Researcher: A glutamate on a strand, surrounded by aromatic side chains, marks this site on a DUF3284 domain-containing protein from Vagococcus.

The target sequence is: MKISKELNIPATYFYNKLVESVLYDVRKNTGEGINETDLEGVEYVKQFGSKDFARVTIEKLVPNTAYAYSTSTNRNNFNASYEIKQTGEQSCLVEYEEKMISHGTLQKFNDSLFQFVLGKIKKKRFIKMLEQMEESY

The starting minibinder, 70 residues long, is: MIFKFFANYLKFQFILEELQAIKNNGASEEEVEEVMKELEDNGLLDHGFQFLLKFLLKKVRKKKKKKKKQ

Computed backbone of the complex, before any changes:
């Protein structure tokens, strides 16, 4: 999935709120007071569901410009990246890309409709989350 | 809450990964109901997810009927 959206907030605001949310999750799952300056390269384990775990890695952090992370489970590898560009005094362009690589066998024709609908749901949800970030300004 | 932006998206993404695993590996009614409950509990059960869940339930019920005939 790839999304490009201009927001009516400065790049610094978007970046700071994004990093605040990353620090929240890292501190909650590690119990350590890790700061922004030590965040790049951090790896931690996160539980989801009753029996499932993911390893989260903070891959890249460039002030006001970029954030990337990955997750790894027994089923999938997932990568996500943000690129942030100031476009005006009170605006930025957010470019987001994510990719998932499954460890299992791909299913064929029925996956096309399912993946299309799922892709629509993901895109709609992520855009809504960006709009909520914008509205917080 | 925007301070949970990252945590909330990870949770959403992990539910989607579970849904894809159910689709790929065959589903039981119990597994589909579990995902439905997770979506509902997190305020994520919208029209799109209801469509996908109904689609999966149809497939599970058809497979159950075929197995019973054999």
């Amino acid at each position: 999935m790839k999304i490009s959206k201009e927001l009516n907030i400065p790049a610094t605001y978007f970046y700071n709120k994004l990093v605040e949310s990353v620090l929240y999750d890292v501190r909650k799952n590690t119990g350590e007071g890790i700061n922004e300056t030590d965040l790049e390269g951090v790896e931690y384990v996160k539980q989801f569901g009753s029996k499932d775990f993911a390893r989260v890695t903070i891959e890249k952090l460039v002030p006001n410009t970029a954030y990337a992370y990955s997750t790894s489970t027994n089923r999938n590898n997932f990568n996500a990246s943000y690129e942030i560009k100031q476009t005006g005094e009170q605006s930025c362009l957010v470019e987001y890309e994510e990719k998932m690589i499954s460890h299992g066998t791909l299913q064929k024709f029925n996956d096309s409709l399912f993946q299309f609908v799922l892709g629509k749901i993901k895109k709609k949800r992520f855009i809504k989350m960006l709009e909520q970030m914008e509205e917080s300004y | 809450m925007i301070f949970k932006f990252f945590a909330n998206y990870l949770k959403f993404q992990f539910i989607l990964e579970e849904l894809q695993a159910i689709k790929n590996n065959g589903a039981s009614e119990e597994e589909v109901e579990e995902v439905m409950k997770e979506l509902e509990d997190n305020g994520l059960l919208d029209h799109g997810f209801q469509f996908l869940l109904k689609f999966l339930l149809k497939k599970v019920r058809k497979k159950k009927k075929k197995k019973k005939k054999q």

Modeller: Every binding outcome here, like every structure, is computed rather than measured. Each candidate modifies the running best, and its replacements carry forward only if it takes that place.

Researcher: In binder helix 1, Leu10 touches target Lys46 and Tyr69, and Phe12 touches target Ile121, Lys122 and Arg125. With L10F+F12W, would the binder hold on more firmly?

Modeller: No, far less firmly, by prediction. No reliable bound arrangement emerges. Both side chains grow, so crowding is plausible, but neither can be singled out.

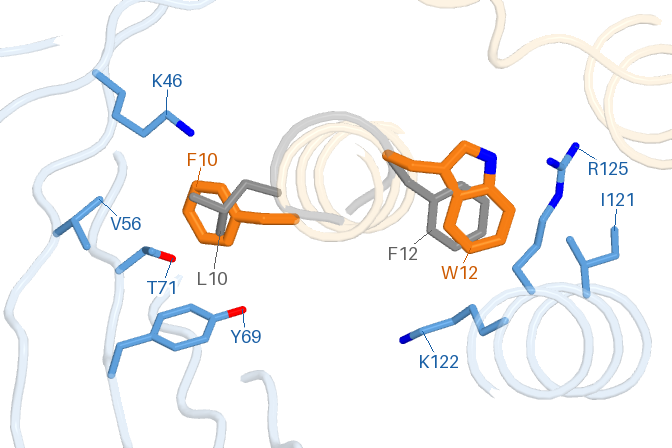
L10F+F12W near target Lys46, Tyr69, Lys122 and Arg125, with old side chains gray, new ones orange and target residues blue. Each close-up shows one of several predicted models, with close polar atoms joined by dashes; some don't hold up in repeat predictions, and the text doesn't count them.

Researcher: Binder Ile2 touches target Lys17, Met133 and Ser136, Tyr9 hydrogen-bonds to target Glu98, and Leu19 meets target Phe114. Does I2Y+Y9M+L19G bind better or worse than the running best?

Modeller: Far worse; predicted binding drops, and the binder's placement becomes uncertain. Methionine lacks tyrosine's hydroxyl, while glycine removes a greasy contact and can loosen a helix, so several causes are possible.

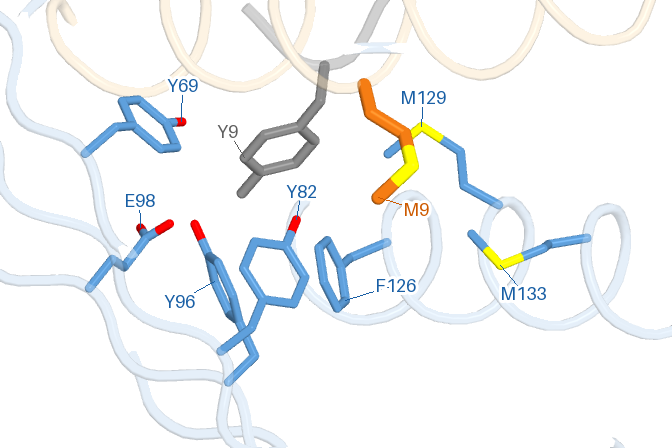
Y9M near target Glu98, Phe126 and Met129.

Researcher: Binder Leu16 rests against target Leu118 and Lys122, while Lys23 touches target Phe114 and forms a salt bridge with Asp111. Is L16V+K23H likely to gain or lose affinity?

Modeller: It is predicted to gain, and becomes the running best. Val16 keeps the same partners, and His23 keeps Phe114 without the salt bridge. Binder Gln13 gains hydrogen bonds to target Tyr69 and Thr71, so the shorter side chains may let helix 1 settle against the strands.

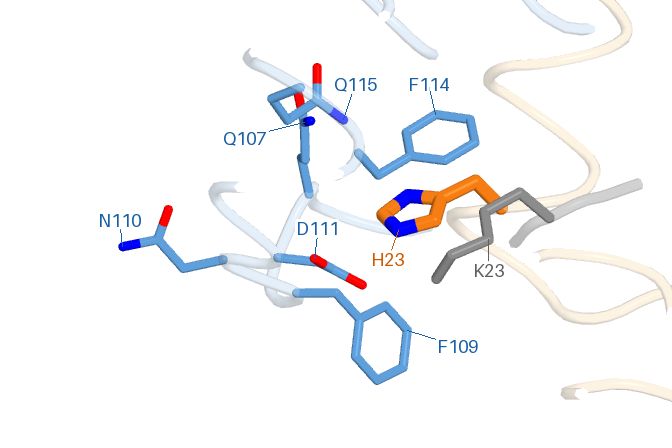
K23H near target Asp111 and Phe114.

Researcher: Binder Leu10 sits on target Lys46 and Tyr69, and Asn24 grazes target Phe109. Suppose L10F+N24I were introduced. What would happen to binding?

Modeller: It would be expected to weaken sharply. Phe10 retains leucine's partners and Ile24 reaches target Gly104, but binder Phe5 leaves target Leu18 and Met129. Extra bulk at position 10 may displace the start of the helix.

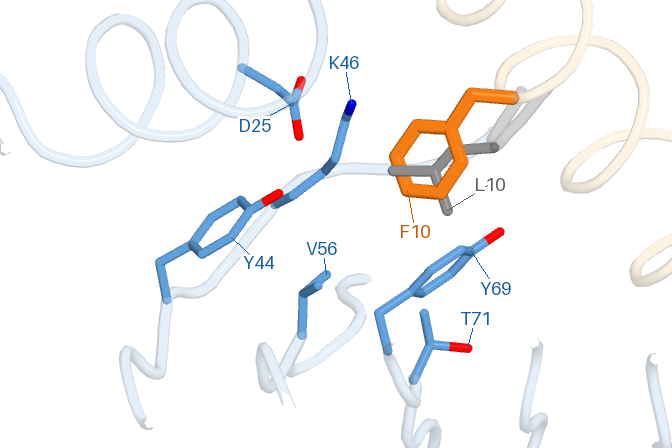
L10F near target Lys46, Val56 and Tyr69.

Researcher: Binder Tyr9 bonds to target Glu98, Phe12 lies along target Lys122 and Arg125, and Leu19 meets target Phe114. What does Y9F+F12W+L19K do to the strength of the complex?

Modeller: It greatly weakens the modelled complex, leaving no dependable contacts to inspect. The missing hydroxyl, the larger ring and a charge beside Phe114 could each contribute.

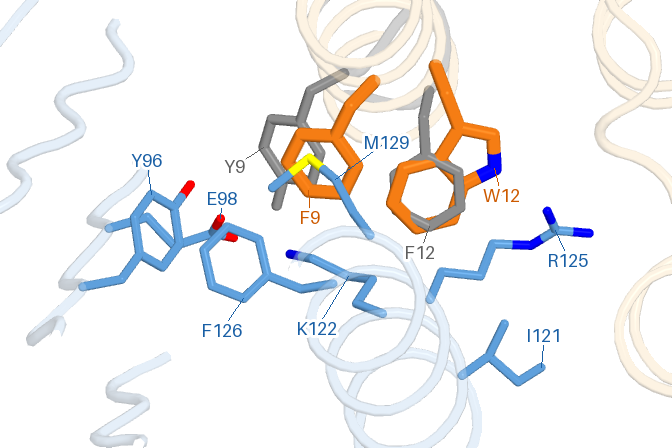
Y9F+F12W near target Glu98, Lys122 and Arg125.

Researcher: Binder His23 and, in helix 3, Leu56 both touch target Phe114, while Asn24 skims target Phe109. Is H23R+N24W+L56V better, worse or the same as the running best?

Modeller: Worse, as computed. Trp24 engages target Asn110 and Phe114, and Val56 stays on Phe114, but Arg23 leaves it. Binder Gln13 loses its bonds to target Tyr69 and Thr71, suggesting that the helix shifts unfavorably.

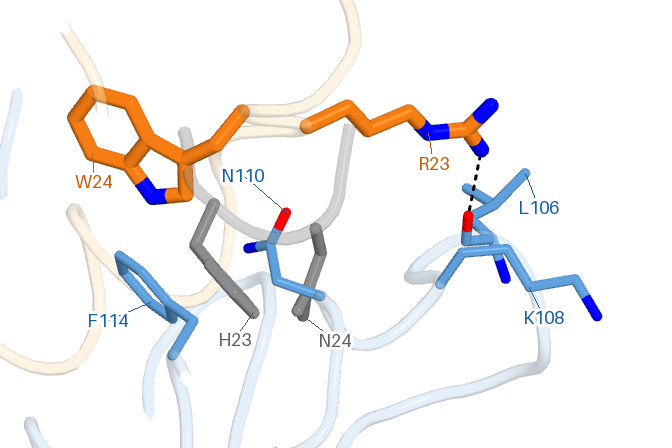
H23R+N24W near target Asn110 and Phe114, with the old binder laid onto the new pose.

Researcher: Binder Ala7, Phe49 and Leu56 touch target Asp25, Ile121 and Phe114, respectively. Would A7N+F49R+L56W give a firmer hold?

Modeller: No, the predicted hold is much weaker, with no trustworthy placement. Arginine is a poor chemical match for Ile121, and the other replacements add bulk, but the cause remains unresolved.

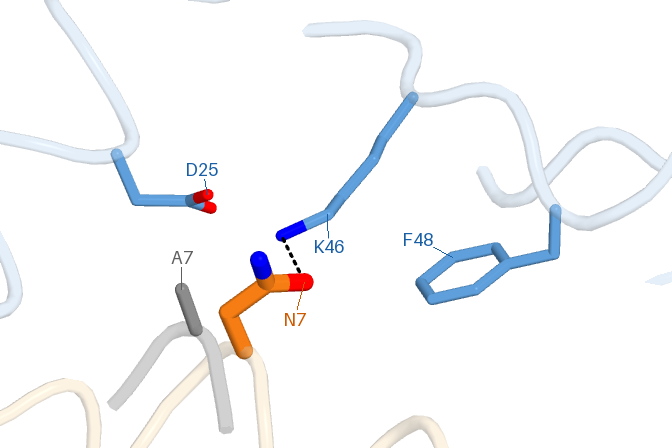
A7N near target Asp25, Lys46 and Phe48.

Researcher: Binder Val16 contacts target Leu118 and Lys122, and His23 contacts target Phe114. I'm deciding whether to order V16L+H23L. Does it bind better or worse?

Modeller: Worse; computed binding drops steeply. Leu16 keeps only Lys122, while Leu23 touches target Phe109 and Phe114. Binder Phe51 and Phe55 lose target Val117 and Phe114, respectively, so the replacements may disturb how helix 3 sits.

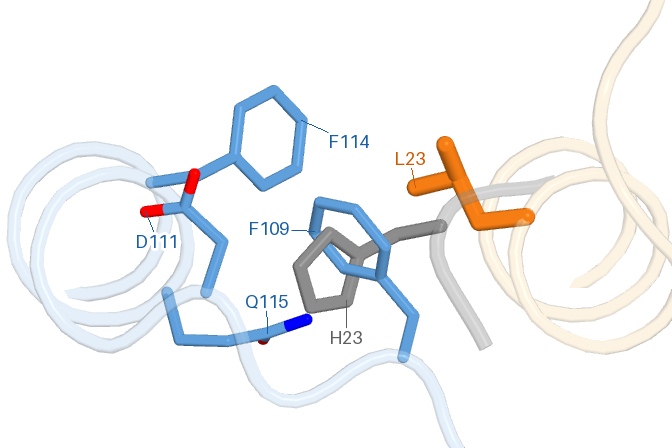
H23L near target Phe109, Asp111 and Phe114.

Researcher: Binder Phe55 lies against target Asp111 and Phe114, and Leu56 shares Phe114. Should F55Y+L56Y gain or lose affinity?

Modeller: It is expected to lose affinity. Tyr55 hydrogen-bonds to Asp111 and trades Phe114 for target Leu113, while Tyr56 stays on Phe114. The new bond may not repay the cost of bringing hydroxyls onto a largely greasy patch.

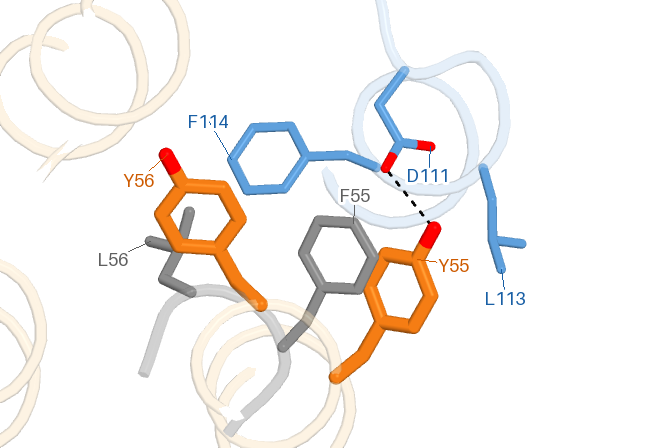
F55Y+L56Y near target Asp111, Leu113 and Phe114.

Researcher: Binder Tyr9 bonds to target Glu98 and touches Phe126 and Met129. Binder Glu17 meets target Met100, and Phe55 meets target Asp111 and Phe114. What would happen with Y9W+E17G+F55R?

Modeller: Binding is predicted to improve, and this becomes the running best. Trp9 keeps tyrosine's partners, adds target Met1 and Arg125, and hydrogen-bonds to target Tyr96. Gly17 makes a backbone hydrogen bond with target Asn76, and Arg55 forms a salt bridge with Asp111. Fuller packing, closer approach and charge pairing may all help, though their shares cannot be separated.

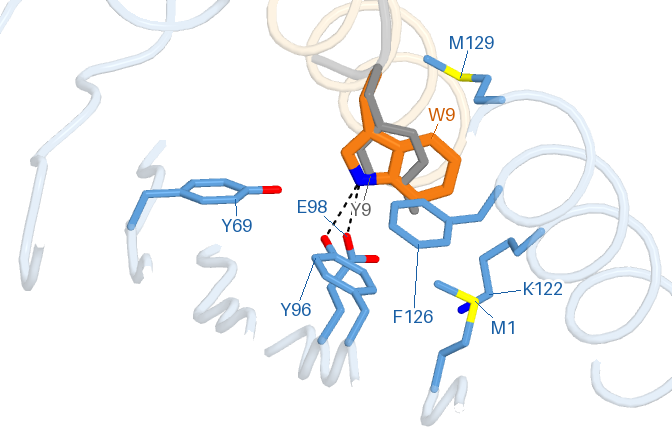
Y9W near target Met1, Tyr96, Glu98 and Phe126.

Researcher: Binder Leu10 still touches target Lys46 and Tyr69, while Asn24 brushes the target around Thr105. What does L10Q+N24K do to the complex?

Modeller: It weakens it, by prediction. Gln10 hydrogen-bonds to Lys46 and keeps Tyr69, and Lys24 stays peripheral. Binder Phe6 loses target Val56 and Ala7 loses target Asp25, so a polar residue may seat this stretch less well than leucine.

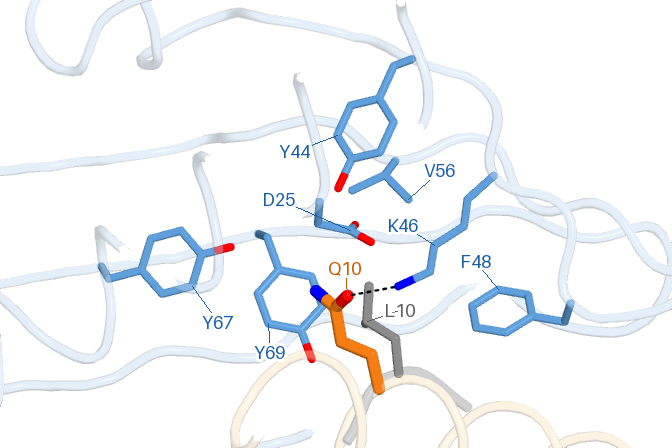
L10Q near target Lys46 and Tyr69.

Researcher: Binder Ile2, in the opening loop, touches target Lys17, Gln132, Met133 and Ser136. In binder helix 2, Glu31 pairs with target Arg75, and Glu34 has no lasting partner. Is I2P+E31Q+E34D better, worse or the same?

Modeller: About the same in the prediction, so the running best stands. Pro2 keeps only Ser136, and neither Gln31 nor Asp34 holds the target. The lost contacts, including the salt bridge, probably contribute little.

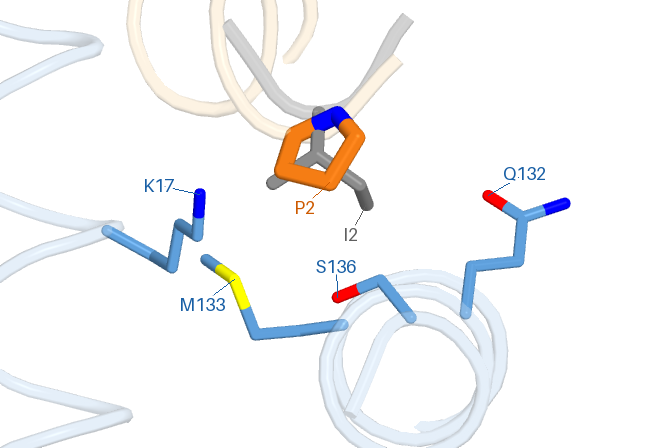
I2P near target Lys17, Met133 and Ser136.

Researcher: Binder Phe5 touches target Leu18, Met129 and Met133, and Phe6 touches target Ser21, Val22, Val56, Tyr67 and Tyr69. Binder Leu52 spans target Phe114, Val117, Leu118 and Ile121. Would F5N+F6E+L52I hold more firmly?

Modeller: No, less firmly, as modelled. Asn5 keeps only Met129, and Ile52 loses Ile121. Glu6 gains hydrogen bonds to target Tyr69 and Tyr82 but gives up the ring's packing. Those bonds apparently fail to make up for the lost hydrophobic contact.

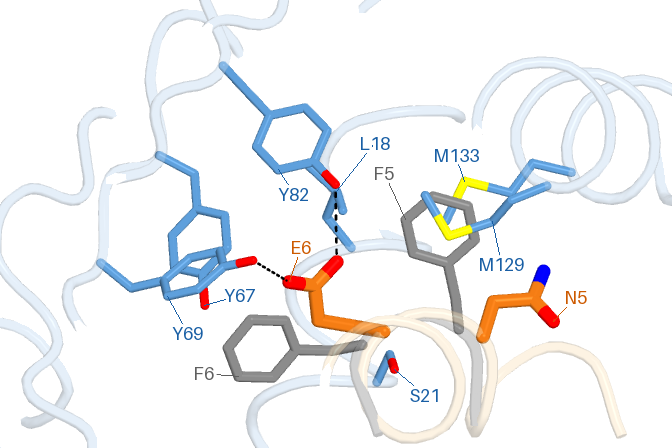
F5N+F6E near target Leu18, Tyr69, Tyr82 and Met129.

Researcher: Binder Val16 sits against target Leu118 and Lys122, and Leu44, in a binder loop, lies on target Arg125. Does V16L+L44Q bind better or worse?

Modeller: Much worse; predicted binding falls. Leu16 keeps both partners, but Gln44 hardly reaches Arg125 and binder Phe12 loses Lys122. Both candidates restoring Leu16 fare badly, which suggests that valine fits better, although each carries another replacement.

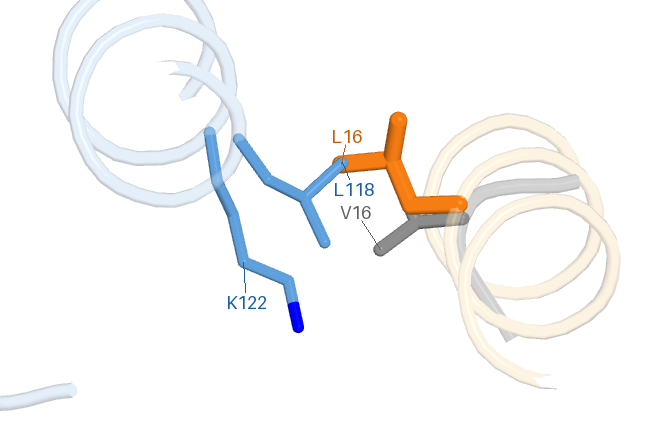
V16L near target Leu118 and Lys122.

Researcher: Binder Phe3 rests on target Tyr24, and Phe49 on target Ile121. Is F3K+F49V likely to gain or lose affinity?

Modeller: A large loss is predicted. Lys3 and Val49 keep the same partners, while binder Leu19 loses target Phe114. The contacts explain little here, though the rings may cover their partners more fully.

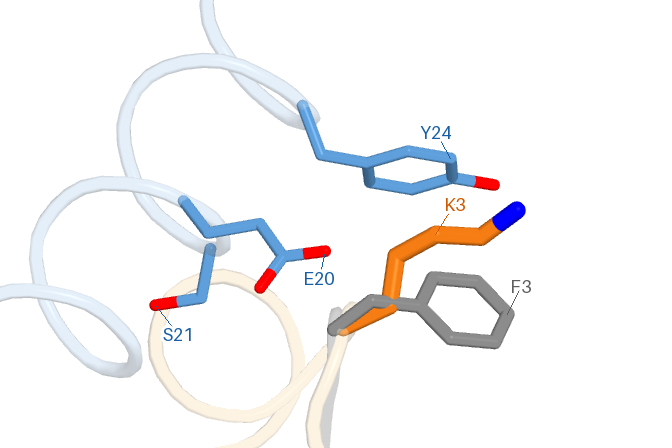
F3K near target Glu20, Ser21 and Tyr24.

Researcher: Binder Ala21 touches target Arg75, which binder Ile22 only grazes. Suppose A21S+I22M were introduced. What follows?

Modeller: Little change in expected binding, so neither carries forward. Ser21 keeps Arg75, and Met22 finds no steady partner. Serine is probably small enough to fit. Binder Trp9 and Gln13 lose hydrogen bonds here too, so such losses alone need not mean a poorer candidate.

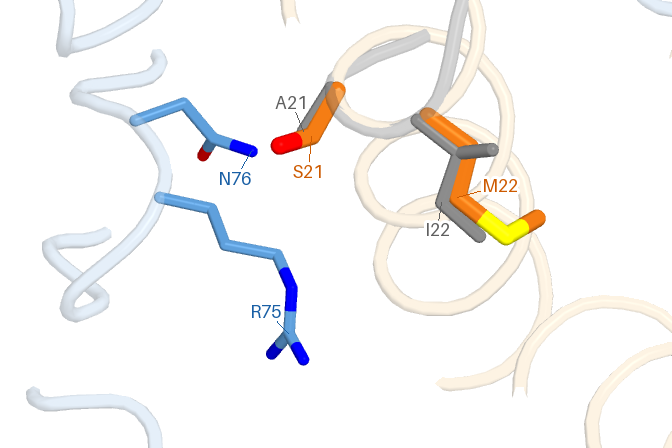
A21S+I22M near target Arg75 and Asn76.

Researcher: Binder Ile2 meets target Lys17, Gln132, Met133 and Ser136, Phe5 meets target Leu18, Met129 and Met133, and Glu31 pairs with target Arg75. What does I2V+F5Y+E31K do to the strength of the complex?

Modeller: Nothing notable is predicted, and the running best stays. Tyr5 preserves the ring's contacts and bonds to target Tyr82, Val2 keeps Met133 and Ser136, and Lys31 puts a like charge near Arg75. Either the effects are small or they offset one another.

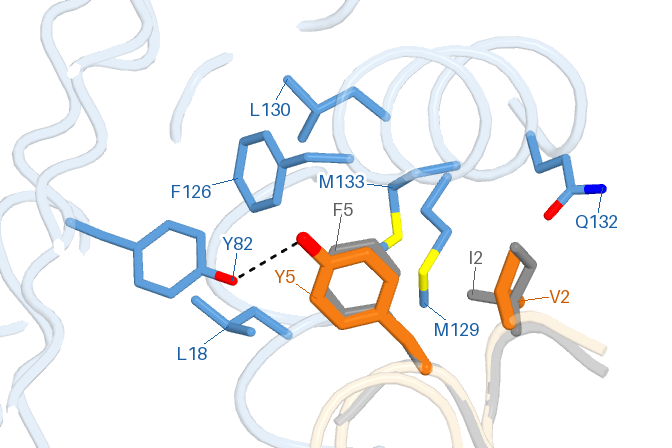
I2V+F5Y near target Leu18, Tyr82 and Met133.

Researcher: Binder Leu10 contacts target Lys46 and Tyr69, while Gln20 touches target Met100 and hydrogen-bonds to Gln115. Is L10W+Q20K better, worse or the same?

Modeller: Far worse, as computed. Trp10 keeps leucine's partners, while Lys20 exchanges glutamine's for target Leu118. Binder Ile2 and Lys4 lose contacts, again suggesting that a large ring at position 10 displaces the binder's front end.

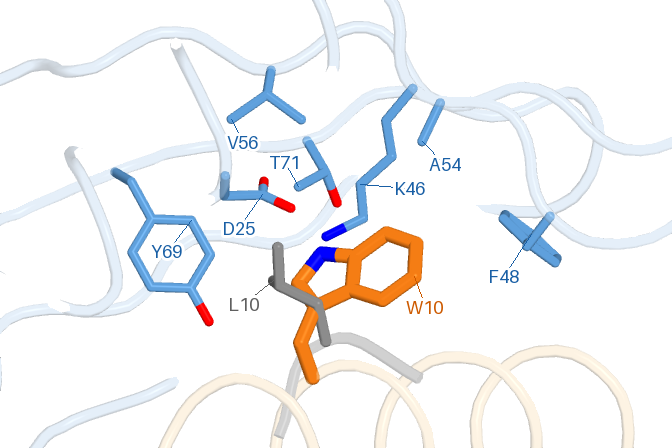
L10W near target Lys46, Phe48 and Tyr69.

Researcher: Binder His23 touches target Asp111 and Phe114, Asn25 skims the target loop around Gly104, and Leu56 meets Phe114. Would H23F+N25G+L56I hold on more firmly?

Modeller: No, the prediction is a looser hold. Phe23 and Ile56 keep the same partners, and Gly25 has none. Binder Trp9 and Gln13 lose some contact with target Glu98, but the contacts offer no clear cause.

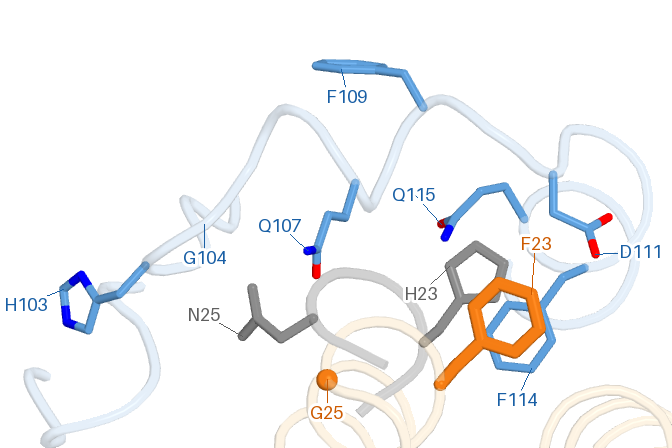
H23F+N25G near target Gly104, Asp111 and Phe114.

Researcher: Which design is best overall?

Modeller: The one carrying Y9W+L16V+E17G+K23H+F55R, which is predicted to bind far better than the start and has a confidently modelled interface.

Its sequence is: MIFKFFANWLKFQFIVGELQAIHNNGASEEEVEEVMKELEDNGLLDHGFQFLLKRLLKKVRKKKKKKKKQ

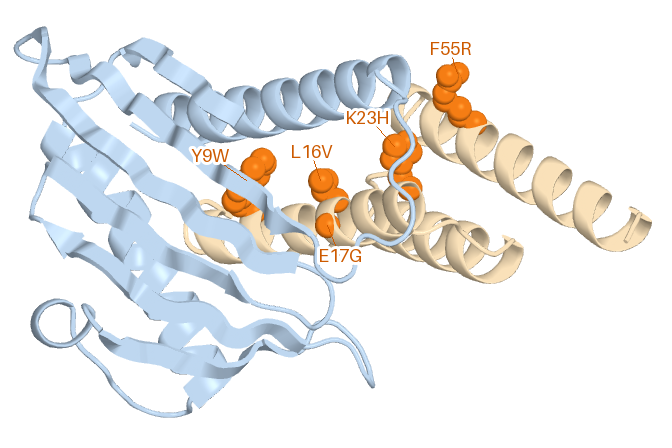
The whole final complex, with the target pale blue, the binder pale orange and side chains that differ from the start as orange spheres.

Researcher: What does this target want from a binder?

Modeller: The predictions favor aromatic anchors early in binder helix 1: a ring at position 5 against target Leu18 and Met129, Phe6 against target Val22 and Tyr69, and Trp9 reaching target Tyr96 and Glu98. Further along, they favor restraint in size, with binder Leu10, Val16 and Gly17, alongside Phe12, polar Gln13 and His23. On helix 3, they favor hydrophobic Phe49, Leu52 and Leu56 along the target helix from Phe114 to Ile121, with binder Arg55 beside target Asp111. Binder positions 2, 21, 22, 31 and 34 appear more forgiving.

They disfavor large rings or glutamine at binder position 10, tryptophan at 12, leucine at 16, and giving up hydrophobic packing for extra hydrogen bonds. Every candidate combines replacements, so each of these preferences is an inference.